Interviewer: The target is a VapC family toxin of a type II toxin-antitoxin system, from the TACK group: MRVTRLSGVNVIDKNIIIYGYLNIDRRKREICRDILMMGFNGEYTPVIINHVMYEVLYELRYTYKLDEDTLETILGGIIFSEKWMKIDYRVSTIEKAREIQGMYGVSTSTAIILATMDEYNLKKIITDRGEFLVYPGVEVINPFTEVE

The starting design is a minibinder of 93 residues: GLKDLTDDFNDKIDKILKYHKKELKKARKESGGSSGGSDSAPVKKAKRDLKQAIYFAIPMFRFKSEEVDDYDPDLVEKVIKKALKEMREVLKQ

Predicted complex (target, then binder):
Amino acid sequence: MRVTRLSGVNVIDKNIIIYGYLNIDRRKREICRDILMMGFNGEYTPVIINHVMYEVLYELRYTYKLDEDTLETILGGIIFSEKWMKIDYRVSTIEKAREIQGMYGVSTSTAIILATMDEYNLKKIITDRGEFLVYPGVEVINPFTEVE
Amino acid sequence: GLKDLTDDFNDKIDKILKYHKKELKKARKESGGSSGGSDSAPVKKAKRDLKQAIYFAIPMFRFKSEEVDDYDPDLVEKVIKKALKEMREVLKQ
């Protein structure tokens, strides 16, 4: 997918952030860097859900072992940005997540994100996780399958 | 190239720090000069404003620097960490 045409409100999944900031895969980094830059510039509205932020923090700290200064600049850039919409799920959201998980067989992480999107009427997600494709009513943008 | 981007970034950081140092000092005076464990609402706002300005400038520099021919990731991250440390010094005052 060409990322030059992003518009509207898009939930950003963890791997978009991780690939954009870390040199894990050069092609994916270039794609995700462009997606993140467009959001920071206000070309579309990026959404961070608190569950996704927890997963980003966990991976950056424990999987990739970033030093605290680098971690702060990444997380702070999102947390203090007026361009990013910040969405928190509630304790009650977990019941919806269990229902989605039972119906569609997705992971707990995906179910929480979907339940949160339903509660806030969020329709679009940028993600490389194929699990989102089984859920009706959400437009999935996988930037890696359609970009050279 | 990278030197020009770095010089521009450092100039922007210096201007941000100068302006917000003044605003934070003003907020502390209005709040009786208290610092440490419990910041007043004006001091909290002044700190948030400084953080917001610095944290916005960082991704702009980080991502744009990757587009130049003489890109040096170690230098870019060192420059960013210096800006972060300077912000922390202002926040302490």

Where do they meet?

Designer: Mostly on the target's helices. The binder's helix 2 runs along a largely nonpolar surface that includes the target's Y21, M37, F40, T73 and F80, with R29 and R33 at one end. Helix 3 faces the target's acidic D67, D69 and E72. All structures and binding changes here are computed, not measured. Each design is compared with the template, meaning the best design so far.

Interviewer: Is a design with Y55F and F63Y predicted to bind worse than the template?

Designer: Yes, worse, so the template stays. On helix 2, F55 gives up the tyrosine's hydrogen bond to the target's E72 but adds contact with T73 and G77. Y63 keeps the target's R33 and M37 while losing Y21 and L36. Elsewhere, the binder's P59 and M60 leave F40, and its R48 leaves F80. A hydroxyl may fit poorly in the nonpolar surroundings of position 63, but this design cannot separate the swaps.

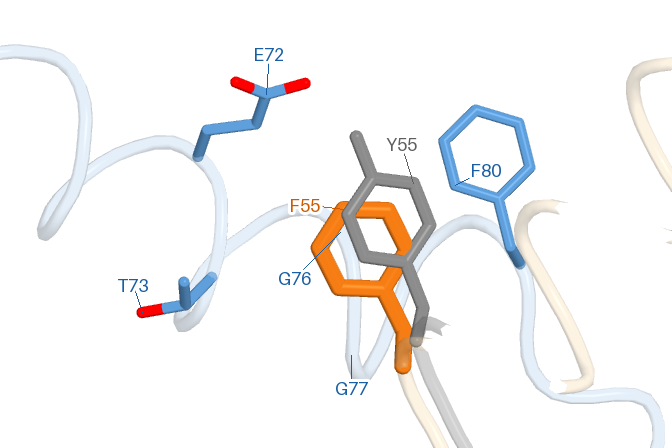
Y55F beside the target's E72, T73, G76, G77 and F80, with the old side chain gray, the new one orange and target residues blue. Each close-up shows one of several predicted models, with close polar atoms joined by dashes; the discussion ignores those that don't recur across predictions.

Interviewer: Would R62Q bind better or worse?

Designer: Worse, by prediction. The binder's R62, on helix 2, lies against the target's Y21 and hydrogen-bonds to T73. The glutamine design has no reliable placement on the target, so its contacts are unknown. Arginine's reach and flat, hydrogen-bonding tip may be what lets it serve both partners.

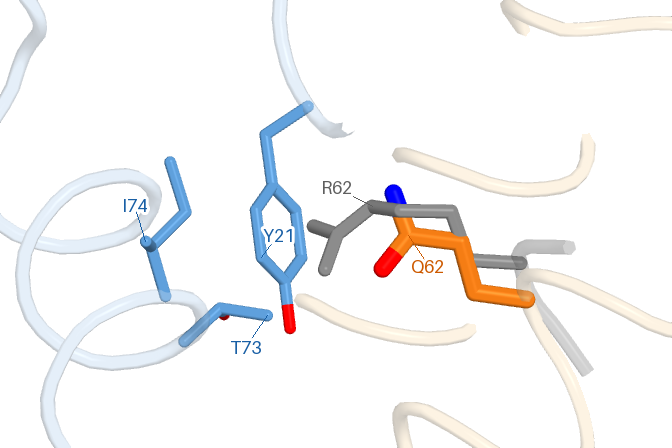
R62Q with the target's Y21, T73 and I74.

Interviewer: Is F56H a gain, a loss or neutral?

Designer: A predicted gain, and it becomes the template. The phenylalanine on helix 2 only grazes the target's F40, whereas histidine rests against it. The binder's E66 also gains packing against the target's R33. A smaller, more polar ring may sit more comfortably at this edge of the interface.

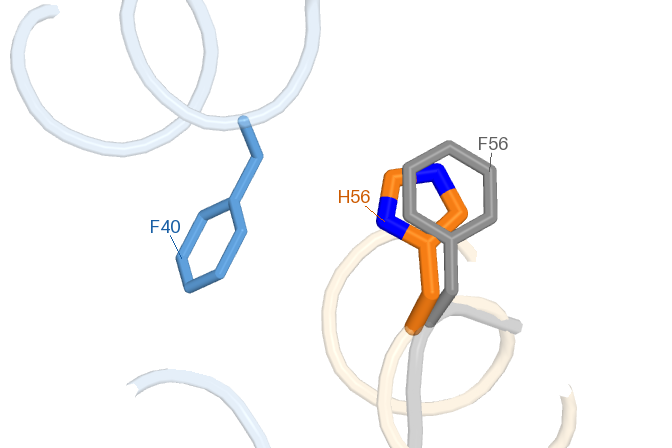
F56H with the target's F40.

Interviewer: Briefly, T6I and binding?

Designer: Essentially no predicted effect, so we keep threonine. Position 6 is on the binder's helix 1, where neither side chain makes lasting contact with the target.

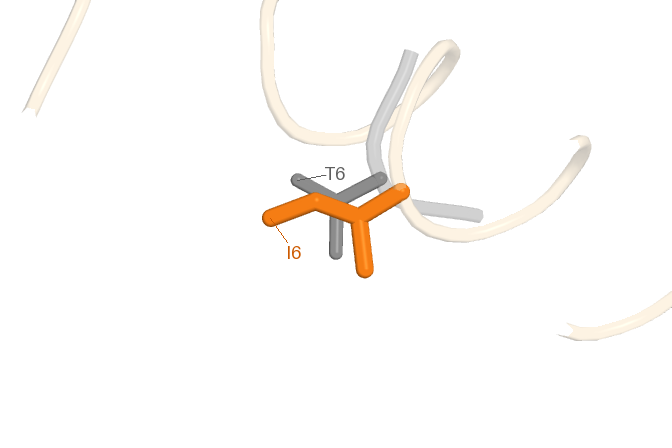
T6I, with no target residue near enough to draw.

Interviewer: Does R62V with E66Q bind worse than the template?

Designer: Yes, far worse in the prediction. Valine still touches the target's Y21 but cannot hydrogen-bond to T73. Q66, further along helix 2, stays against the target's R33 without glutamate's salt bridges to R29 and R33. On helix 3, the binder's L84 loses T73, and its E77 comes near the target's similarly charged D67. Both swaps remove polar links, so the blame is unassigned and both are dropped.

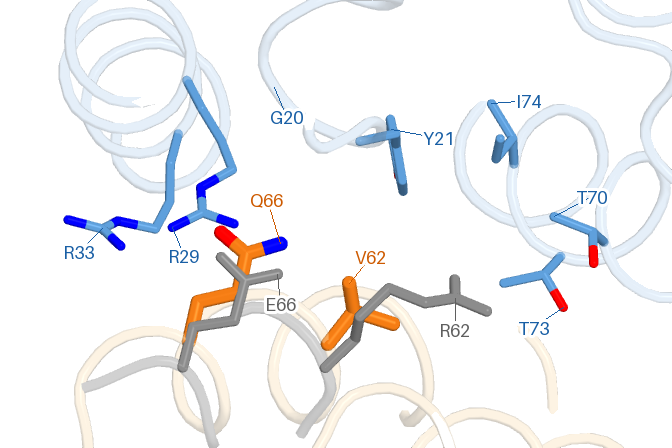
E66Q and R62V with target residues including Y21, R29, R33 and T73.

Interviewer: Would Y55F with E66Q do better or worse?

Designer: It is predicted to bind better, and both swaps join F56H in the template. F55 loses the hydrogen bond to the target's E72, keeps its packing on E72, G76 and F80, and adds T73. Q66 again gives up the salt bridges while staying against R33. The binder's R48 also comes near the target's positive K86.

A plain ring may suit the surface around G76, where glycine leaves room to lie close, but neither swap is tested alone. Each appears in an earlier losing design, which points suspicion there toward F63Y and R62V.

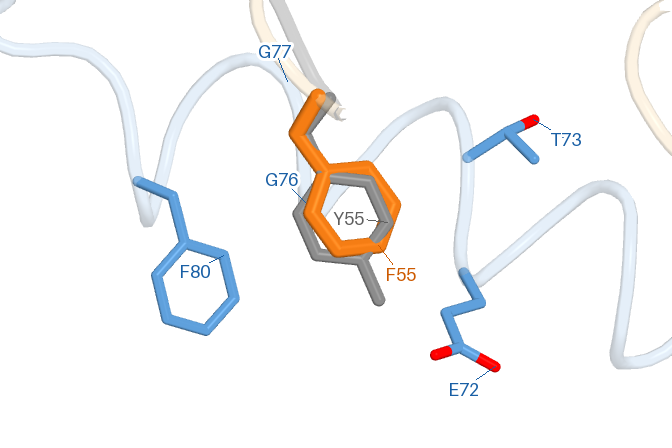
Y55F with the target's E72, T73, G76, G77 and F80.

Interviewer: How would you label R62N with R88F: gain, loss or neutral?

Designer: A large predicted loss. N62 scarcely reaches the target's Y21 and loses the bond to T73, and the binder's F55 and I58 lose T73 too. On helix 3, F88 touches the target's E72 but cannot replace arginine's salt bridges to D69 and E72. Either swap could be costly, and the template keeps both arginines.

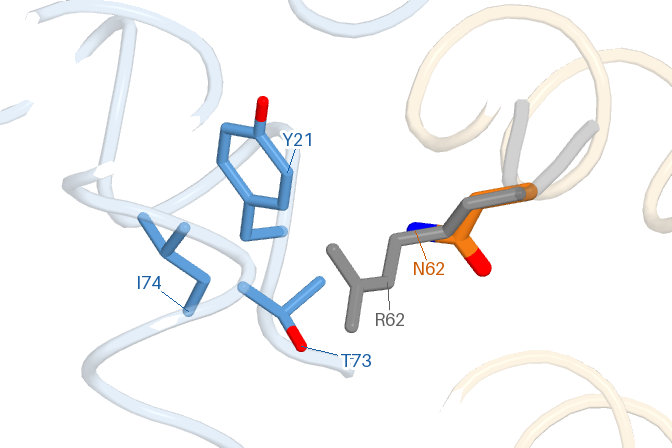
R62N with the target's Y21, T73 and I74.

Interviewer: What does I58S do to binding?

Designer: It sharply impairs predicted binding, so isoleucine stays. I58, on helix 2, presses against the target's T73, and the serine design has no dependable pose. A small polar side chain probably leaves a gap where isoleucine supplies nonpolar bulk, and it might also weaken the binder's own helix packing.

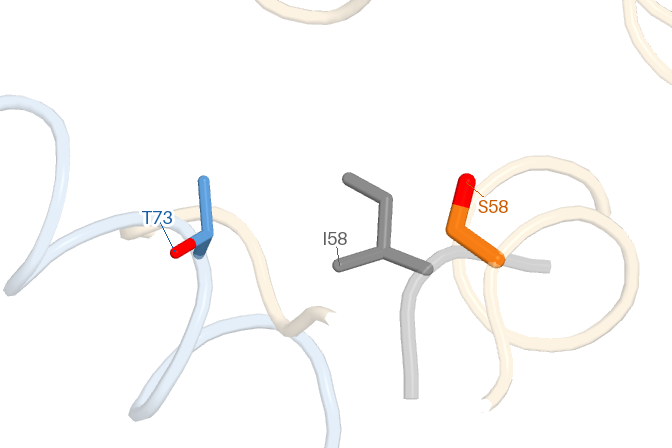
I58S with the target's T73, the variant laid onto the earlier design's pose.

Interviewer: Is Q66N with E67Q any worse than the template?

Designer: No, it is predicted to be about equivalent, and the template stands. N66 hydrogen-bonds to the target's R33 where glutamine packs against it. Next door on helix 2, Q67 removes a negative charge near the target's D34 and touches R33. However, the binder's K64 loses the target's M37. These changes may offset each other, or each may matter little.

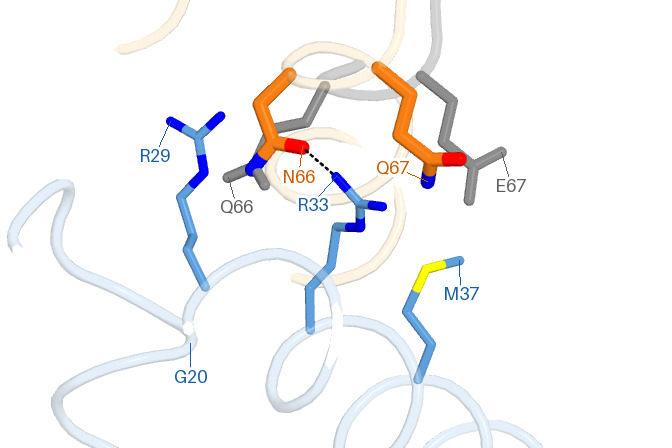
Q66N and E67Q with the target's G20, R29, R33 and M37.

Interviewer: Better or worse with K64F?

Designer: Far worse, according to the prediction, so lysine stays. Both side chains at this helix 2 position lie against the target's M37, and the binder's R48 is no longer near the target's positive K86. The contacts do not explain the loss. An aromatic ring beside methionine sounds attractive, but that is not enough here.

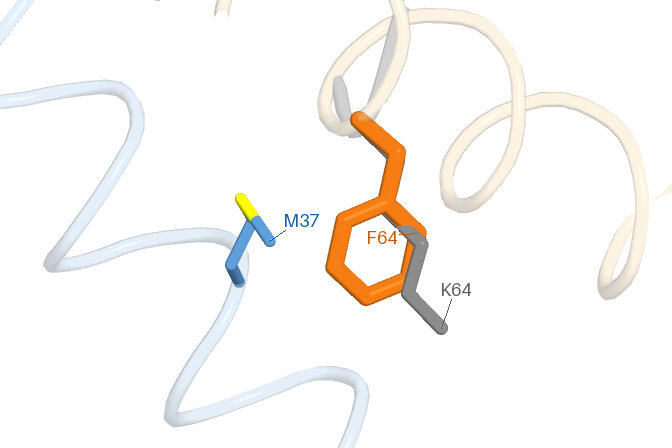
K64F with the target's M37.

Interviewer: Gain, loss or neutral for K51W with K81E?

Designer: A large predicted loss, and neither is kept. In the template, K51 on helix 2 lies against the target's F80, while K81 on helix 3 forms a salt bridge with D67 and touches D69. The new design cannot be placed with confidence. Glutamate would face an acidic patch and tryptophan might crowd F80, but their effects cannot be separated.

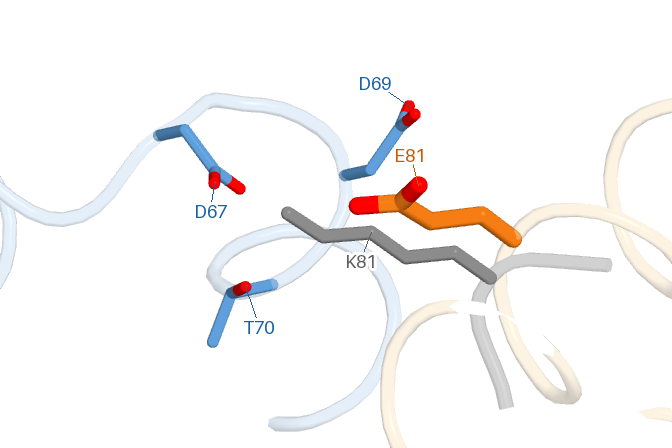
K81E with the target's D67, D69 and T70.

Interviewer: In brief, Q66R with R88Y?

Designer: Predicted binding falls a long way, so both are dropped. R66 trades the target's R33 for hydrogen bonds to the backbone of G20 and Y21 and packing on Y21 and R29, which puts it beside R29's positive charge. Y88 touches and hydrogen-bonds to the target's E72, but the salt bridges to D69 and E72 are gone. The new hydrogen bonds apparently cannot make up for poorer charge matching at one or both positions.

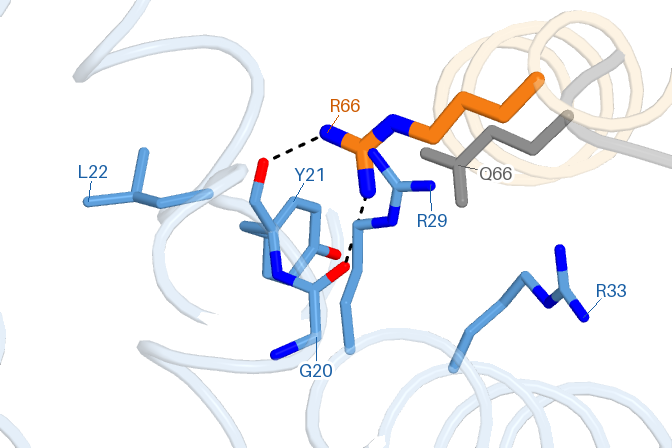
Q66R with the target's G20, Y21, L22, R29 and R33.

Interviewer: Is R62A worse at binding than the template?

Designer: Yes, it is predicted to be far worse, and arginine stays. Alanine holds on to neither the target's Y21 nor T73. The binder's F55 and L84 also lose T73, and L84 loses E72. Since this is a lone swap, it suggests that R62 helps seat the surrounding interface as well as making its own contacts.

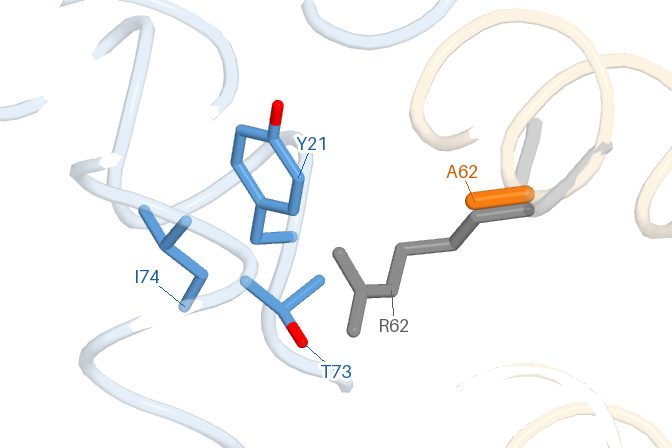
R62A with the target's Y21, T73 and I74.

Interviewer: Would R62S with F63H be better or worse?

Designer: Far worse in the prediction, with no trustworthy pose, so the template is unchanged. Serine is too short to be likely to span the target's Y21 and T73. Histidine puts a smaller, polar ring where the binder's F63 nestles among the target's Y21, R33, L36, M37 and F40. Replacing R62 is already costly alone, so the histidine's share is unknown.

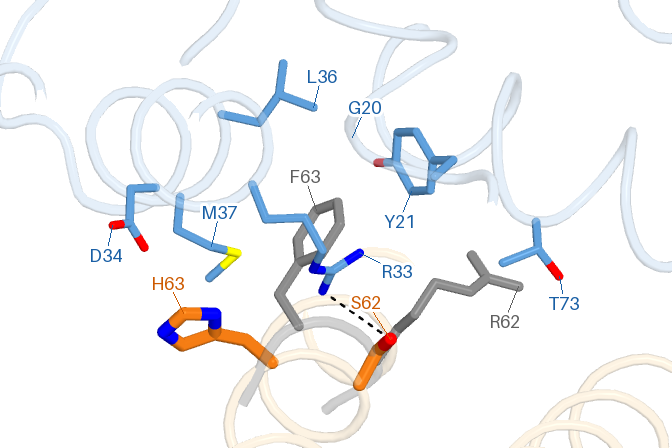
F63H and R62S with target residues including Y21, R33, L36, M37 and T73.

Interviewer: And P59A: gain, loss or neutral?

Designer: A predicted gain, and it enters the template. Proline and alanine both rest on the target's F40, so the contacts do not account for it. Proline lacks the backbone NH that a helix uses for hydrogen bonding, so alanine may make helix 2 more regular while remaining small enough to fit.

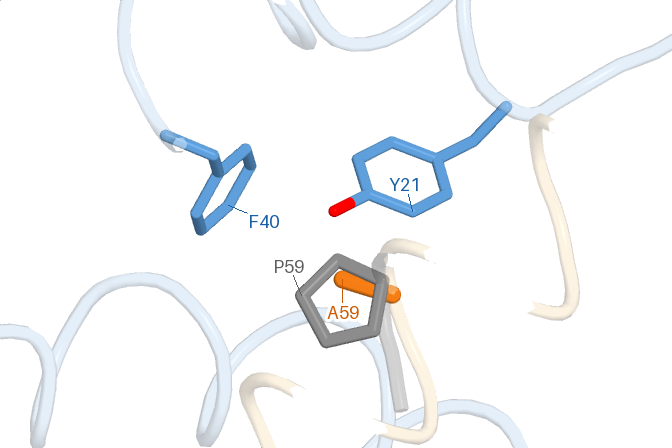
P59A with the target's Y21 and F40.

Interviewer: Briefly, S35P?

Designer: Predicted binding is about the same, so serine stays. Position 35 is in a binder loop, where neither residue keeps contact with the target and proline is usually easier to accommodate than within a helix.

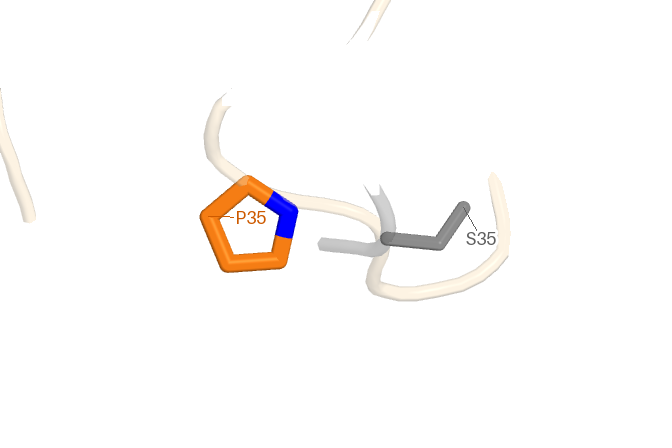
S35P, with the old binder laid onto the new pose and no target residue near enough to draw.

Interviewer: Which design is best overall?

Designer: The one carrying Y55F, F56H, P59A and E66Q. It is predicted to bind far better than the start, with a confidently modelled interface. Its sequence is: GLKDLTDDFNDKIDKILKYHKKELKKARKESGGSSGGSDSAPVKKAKRDLKQAIFHAIAMFRFKSQEVDDYDPDLVEKVIKKALKEMREVLKQ

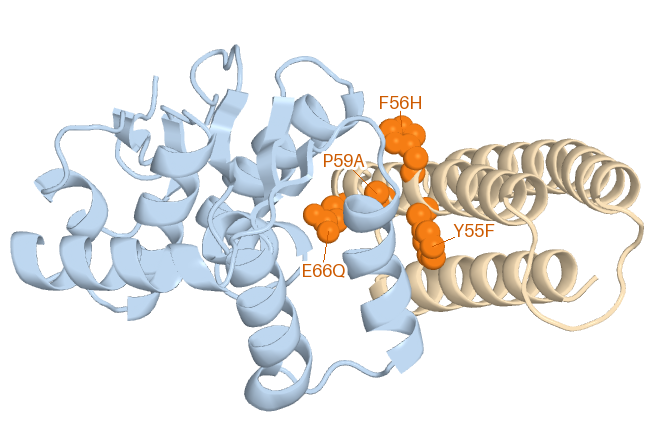
The final complex, with the target pale blue, the binder pale orange and the side chains that differ from the start as orange spheres.

Interviewer: So what does this target want from a binder?

Designer: The predictions favor a helix that presents arginine at 62 to the target's Y21 and T73, nonpolar bulk at 58 against T73, and histidine at 56 and alanine at 59 against F40. Those preferences rest on single swaps, as does lysine over phenylalanine at 64.

From combined swaps, and so less certainly, they favor phenylalanine at 55 over the target's G76 and F80, phenylalanine at 63 by L36 and M37, and a neutral amide at 66 beside R33. They also favor keeping the binder's K51 against F80, and its positive K81 and R88 facing the target's D67, D69 and E72.

They argue against shortening the side chain at 62 or 58, or keeping proline at 59. More tentatively, avoid polar rings at 63, uncharged rings at 88, and charges at 66 or 81 that match the target's own nearby.